A binder for this site on the acyl-homoserine-lactone synthase of Rhizobiales bacterium UBA3134 faced a problem of mixed charge. Arginines and lysines lay among glutamates, with a tryptophan and a few aliphatic side chains between them, so a charged group approaching one partner could also meet a neighbor of its own sign. The binder was a nanobody, altered one substitution at a time. All structures and changes in binding described here came from calculation, and none was observed in an experiment.

Target sequence: MIHVVTKANRAIYQEQMEEQFHIRHDIYVKQRKWMDLDRPDGREIDQFDNDDATYLLMLEDNRVIGGSRFVPTIKPHLMSEVFAFLANVRGVQRGHDIVEWTRIFIVPEKRSVFNLKKMYAGVLEYCLNEGFNTITIVMETWWIPRFLELGWDVIPLGEPMMHDNMEIIAVMVNI

Starting nanobody sequence: QVQLVESGGGLVQPGRSLRLSCAASGYRFSLYELAWYRQAPGKQRELVASIYSNGGTYYADSVKGRFTISRDNGKNTVYLQMNSLKPEDTAVYYCNVSEGEYWGQGTQVTVSS

Residues were numbered sequentially along each chain, without an antibody numbering scheme.

The first step, N54G, removed the side chain of a CDR2 asparagine that hydrogen-bonded to the backbone of target Arg32. Predicted affinity decreased, and the starting design was kept. The variant could not be placed on the target with confidence, so its contacts were unknown. Losing the amide and making the loop more flexible may both have contributed.

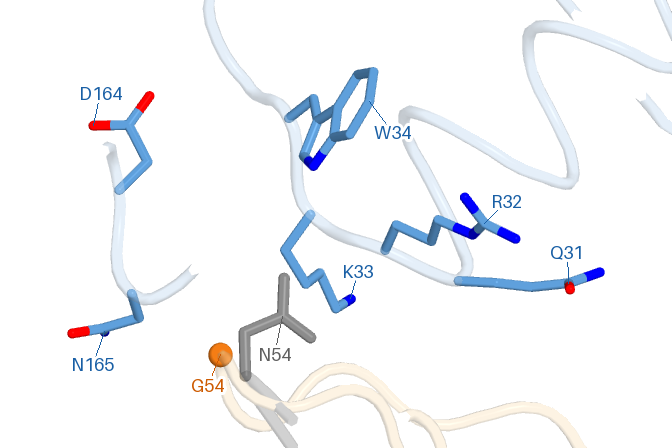
N54G near target Arg32, Lys33 and Asn165, with the old side chain in gray, the new in orange and target residues in blue. In every panel, a dashed line is a polar contact in that particular model; only those that persist from model to model count as bonds in the text.

L31F replaced a CDR1 leucine that rested against target Glu167. Predicted binding was essentially unchanged, and the substitution was not adopted. The phenylalanine left Glu167 and only grazed target Trp142, while binder Tyr32 and Glu99 came to lie against that tryptophan. The contacts gained may simply have offset the one lost.

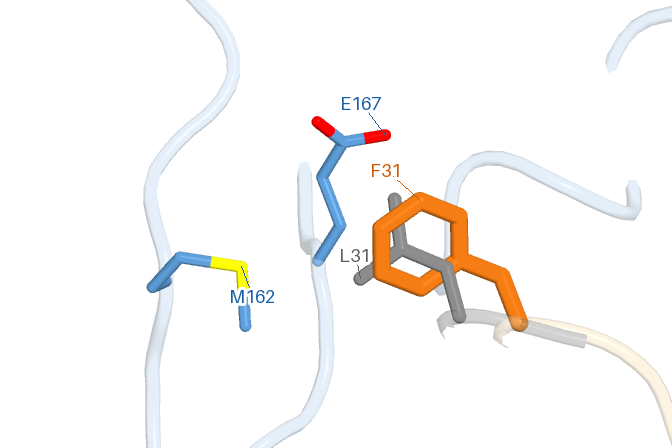
L31F with target Met162 and Glu167.

R28E reversed the charge of a CDR1 arginine that formed a salt bridge with target Glu167. The calculation disfavored it, and Arg28 stayed. No reliable pose emerged, but a plausible explanation was that an attractive ion pair had given way to repulsion between carboxylates.

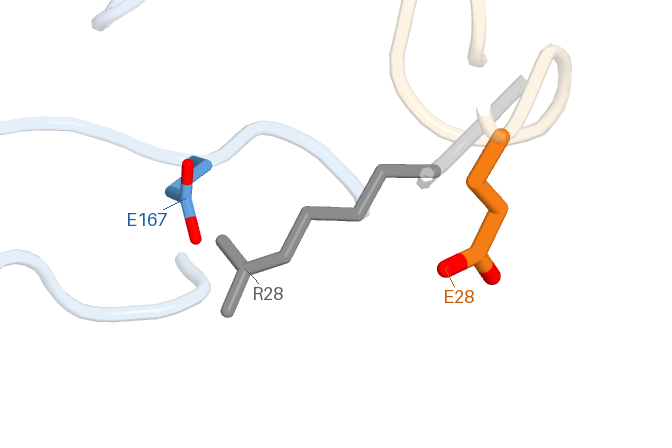
R28E with target Glu167, the variant superimposed on the pose of the earlier design.

E33D shortened by one methylene a CDR1 glutamate that was paired with target Arg111. Predicted affinity increased, and this variant became the best design so far. Asp33 paired with target Arg32 instead and lay against Trp142, although it also came near the like charge of Glu140. Binder Tyr52 moved from target Glu140 and Met166 to Gln31, binder Tyr32 met Trp142, and binder Glu101 reached Leu116. The shorter acid apparently let the nanobody settle differently across the site, so the gain could not be assigned to the new salt bridge alone.

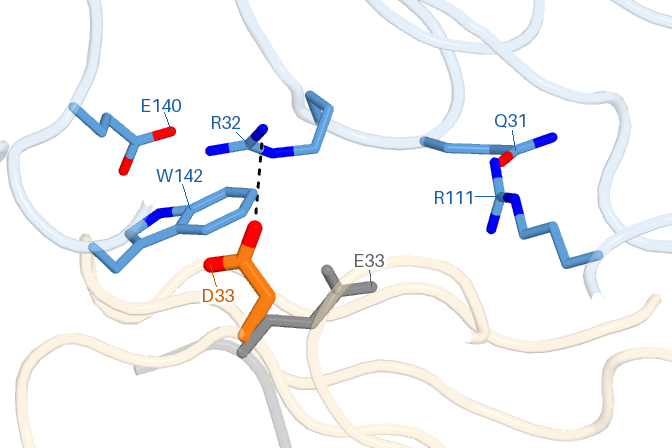
E33D with target Arg32, Arg111, Glu140 and Trp142.

With Asp33 in place, E101L exchanged a CDR3 glutamate for a nonpolar residue. The glutamate had leaned on target Leu116 and Arg146, formed a salt bridge with the latter and sat close to the like-charged Glu149. The substitution was predicted to be neutral and was not carried forward. Leucine preserved the packing against Leu116 and Arg146. Relief from Glu149 may have compensated for the missing salt bridge, which suggested that the charge brought little net benefit.

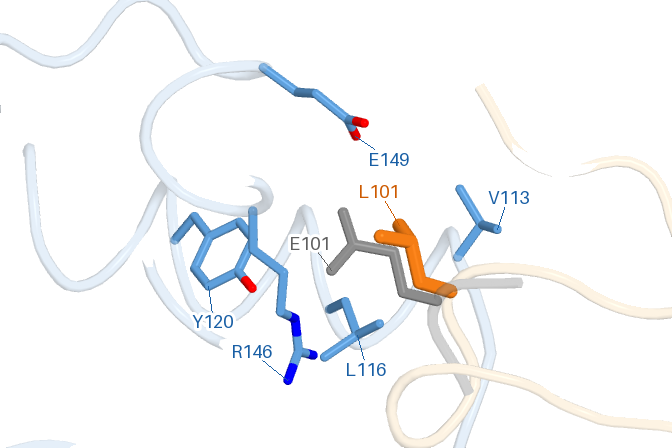
E101L with target Leu116, Arg146 and Glu149.

T57Y put an aromatic ring on a CDR2 position where threonine had only brushed target Gln31 and Lys33. Predicted binding was reduced relative to the best design so far, and threonine was retained. Tyr57 lay against Lys33 and made a main-chain hydrogen bond with the backbone of Gln31. Binder Tyr58 and Glu99 also gained contacts, with target Pro108 and Arg146 respectively, while binder Glu101 lost Leu116. These mostly added contacts did not readily explain the decrease.

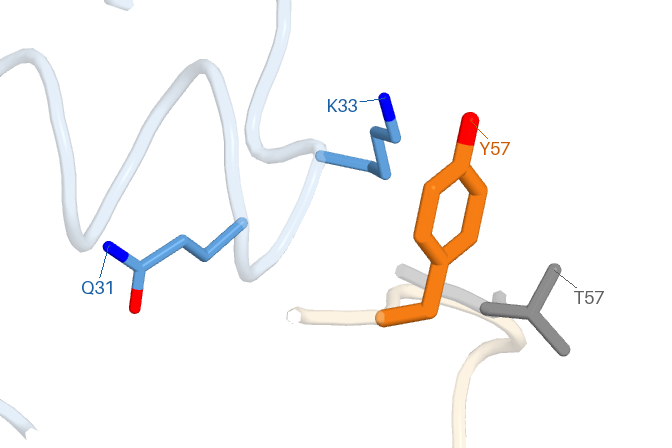
T57Y with target Gln31 and Lys33.

E101D shortened the CDR3 glutamate that touched target Leu116 and Arg146 near Glu149, while keeping its charge. This was predicted to be strongly deleterious and was discarded. The model found no trustworthy arrangement of the complex. Since leucine had been tolerated here, the position probably needed enough hydrocarbon to pack against Leu116 and Arg146. Aspartate offered less of it while retaining a charge that Glu149 could repel.

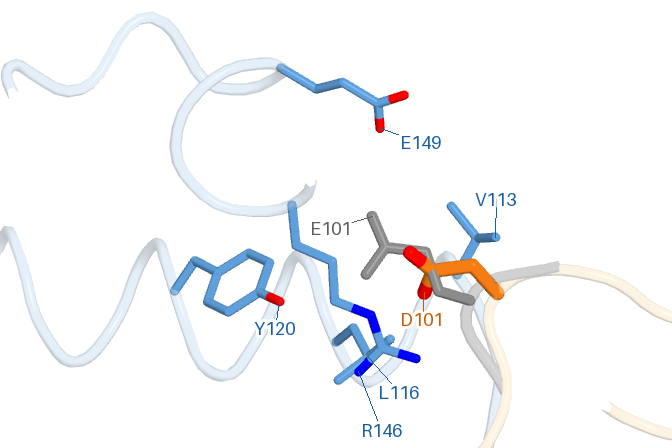
E101D among target Val113, Leu116, Arg146 and Glu149.

S98E introduced a longer, acidic side chain in CDR3, where serine had sat against target Trp142 and used its backbone to hydrogen-bond with Arg146. Predicted affinity fell sharply, so the best design so far stood. The pose was again too uncertain to interpret. A carboxylate may have been costly to bury against the indole ring, or the side chain may have been too long for the space.

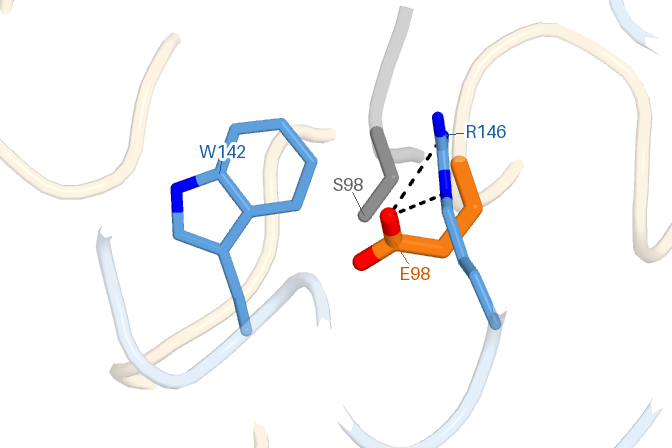
S98E with target Trp142 and Arg146.

Y32Q replaced a CDR1 tyrosine that packed against target Trp142 with a flexible, polar residue. The calculation favored it, and it joined Asp33 in the best design so far. Gln32 made only marginal contact with the tryptophan, but binder Glu99 gained a salt bridge with target Arg32. Removing the ring may have given CDR3 room to make that pairing, a benefit that would have arisen away from the substituted residue.

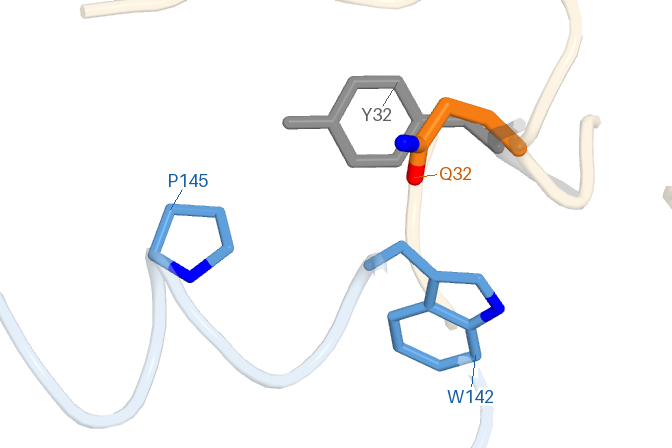
Y32Q with target Trp142 and Pro145.

D33E restored the original glutamate in this new background, where binder Asp33 paired with target Arg32 and touched Trp142 near Glu140. The reversal was predicted to be highly damaging, and aspartate was kept. Glu33 formed salt bridges with both Arg32 and Arg111 of the target but no longer packed against Trp142. Together with the earlier E33D result, this suggested that the close fit of the short acid mattered more than an additional ion pair.

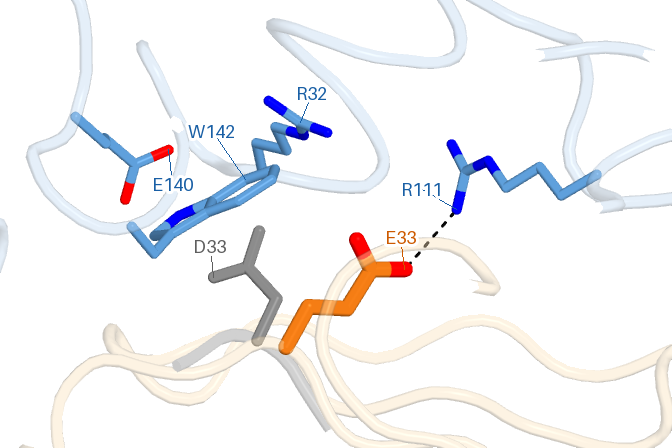
D33E with target Arg32, Arg111, Glu140 and Trp142.

L31V placed a smaller, β-branched residue at the CDR1 position where leucine touched target Glu167. Predicted binding improved, and valine was carried forward. It maintained the contact with Glu167, and binder Gln44, in the framework, now met target Glu109. Given that phenylalanine had brought no gain in the starting design, a compact side chain may have seated the nanobody better, although the local contacts showed no clear cause.

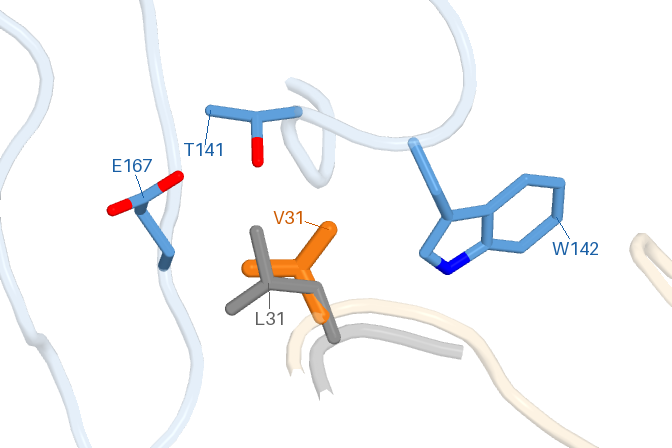
L31V with target Thr141, Trp142 and Glu167.

S98N gave an amide to the CDR3 serine that lay on target Trp142 and whose backbone bonded to Arg146. It was predicted to be advantageous and entered the best design so far. Asn98 kept both interactions. Elsewhere, binder Tyr27 left target Pro145, binder Glu99 left Trp142, and binder Tyr37 lost a hydrogen bond to the backbone of Pro108, so the contacts did not account for the gain. A modestly larger neutral group may have fitted against the indole where the longer, charged glutamate had not.

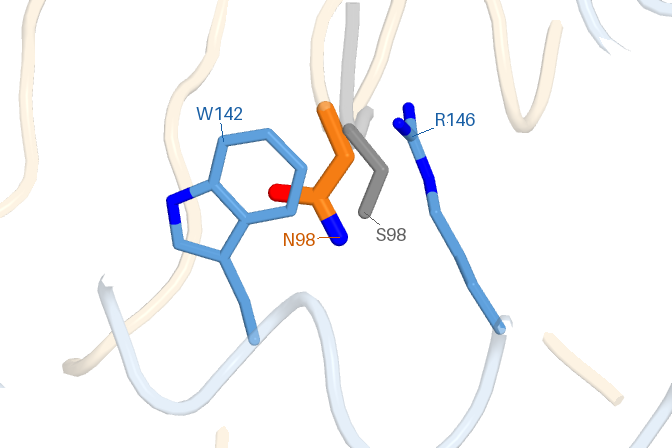
S98N with target Trp142 and Arg146.

G100M added a long side chain to a CDR3 glycine that lightly touched target Arg111, Ser112, Val113 and Leu116. The calculation strongly disfavored it, and glycine remained. Met100 lay away from those residues and merely skimmed target Glu149. Binder Asn54, Tyr58 and Glu99 gained contacts, but hydrogen bonds from binder Asp33 to target Trp142 and from binder Tyr37 to target Arg111 disappeared, as did the contact of binder Gln44 with target Glu109. The loop probably needed the small size or backbone freedom of glycine to hold its position.

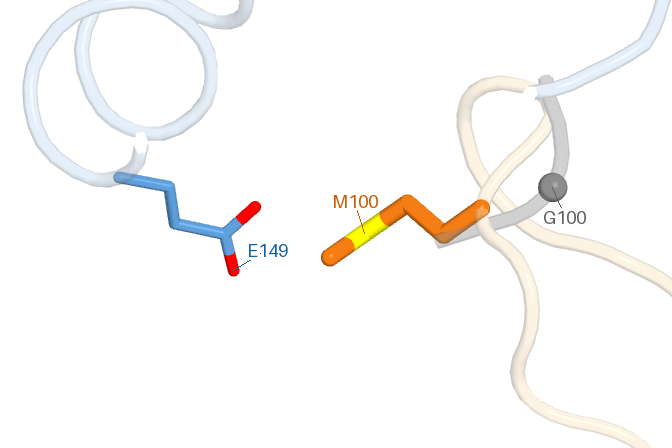
G100M with target Glu149, the previous binder superimposed on the new pose.

Y58K substituted a cationic chain for a CDR2 tyrosine that rested on target Gln31. Predicted affinity decreased greatly, and the substitution was rejected. Lys58 still touched Gln31, but binder Tyr37 traded its hydrogen bond with target Arg111 for one with the backbone of Pro108, and binder Gln44 left target Glu109. Binder Tyr52 altered its bonding to Gln31, and binder Tyr27 regained target Pro145. The flat ring may have steadied the pose in a way that a flexible chain could not.

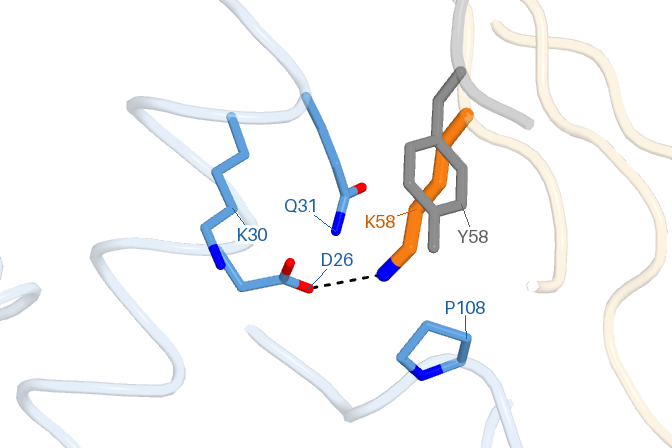
Y58K with target Asp26, Lys30, Gln31 and Pro108.

Y58R placed a guanidinium group at the same position, again replacing the tyrosine that lay against target Gln31. Predicted binding was markedly reduced, and tyrosine was retained. Arg58 kept the Gln31 contact and formed a salt bridge with target Asp26, yet binder Tyr37 and Gln44 shifted just as they had with lysine. Both cations thus seemed to disturb the framework contacts, and the new ion pair did not make up for it.

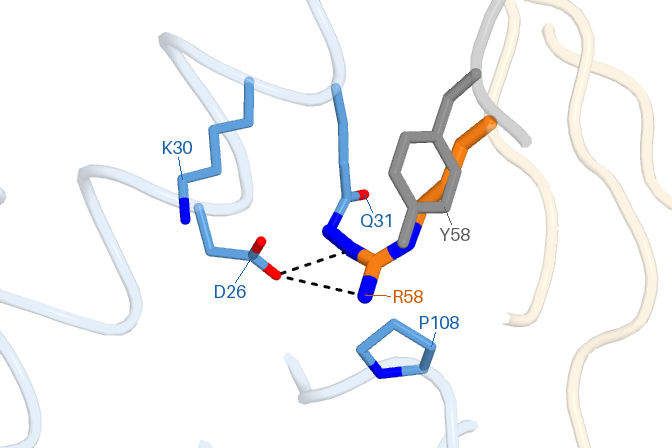
Y58R with target Asp26, Lys30, Gln31 and Pro108.

The best design overall combined L31V, Y32Q, E33D and S98N. Its predicted binding was much improved over that of the starting nanobody, and its interface was modelled with confidence.

Final nanobody sequence: QVQLVESGGGLVQPGRSLRLSCAASGYRFSVQDLAWYRQAPGKQRELVASIYSNGGTYYADSVKGRFTISRDNGKNTVYLQMNSLKPEDTAVYYCNVNEGEYWGQGTQVTVSS

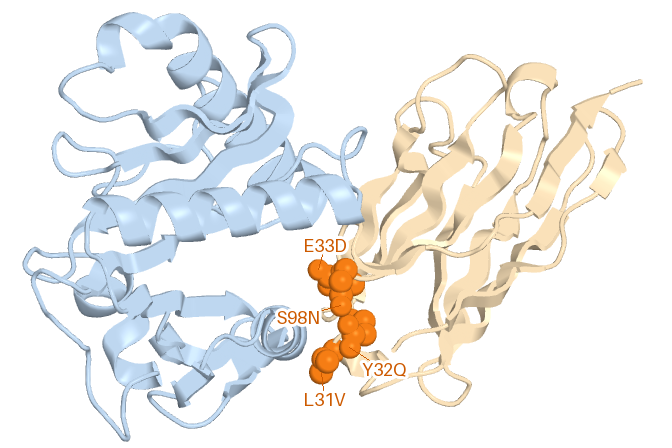
The final complex, with the target in pale blue, the binder in pale orange and the side chains that differed from the start as orange spheres.

Taken together, the predictions favored a binder that fitted closely around target Arg32 and Trp142. In CDR1, this meant a short acid at position 33 engaging both, glutamine rather than tyrosine at 32, and compact valine at 31 beside an arginine at 28 that paired with target Glu167. In CDR3, they favored a small neutral amide at 98 against the tryptophan, glycine at 100, and glutamate or leucine at 101 to reach target Arg146. In CDR2, they favored keeping Asn54, Thr57 and the aromatic Tyr58, the last against target Gln31. Binder Tyr52, Ser53 and Glu99 and framework residues Tyr37, Gln44 and Leu47 completed the modelled interface but were never varied. The calculations argued against an acid at 28 or 98, a longer acid at 33 or a shorter one at 101, glycine at 54, bulk at 57 or 100, and a cation at 58. On this mixed-charge surface, an extra salt bridge did not by itself improve predicted binding, and the favored substitutions were changes of size and shape that left the net charge as it was.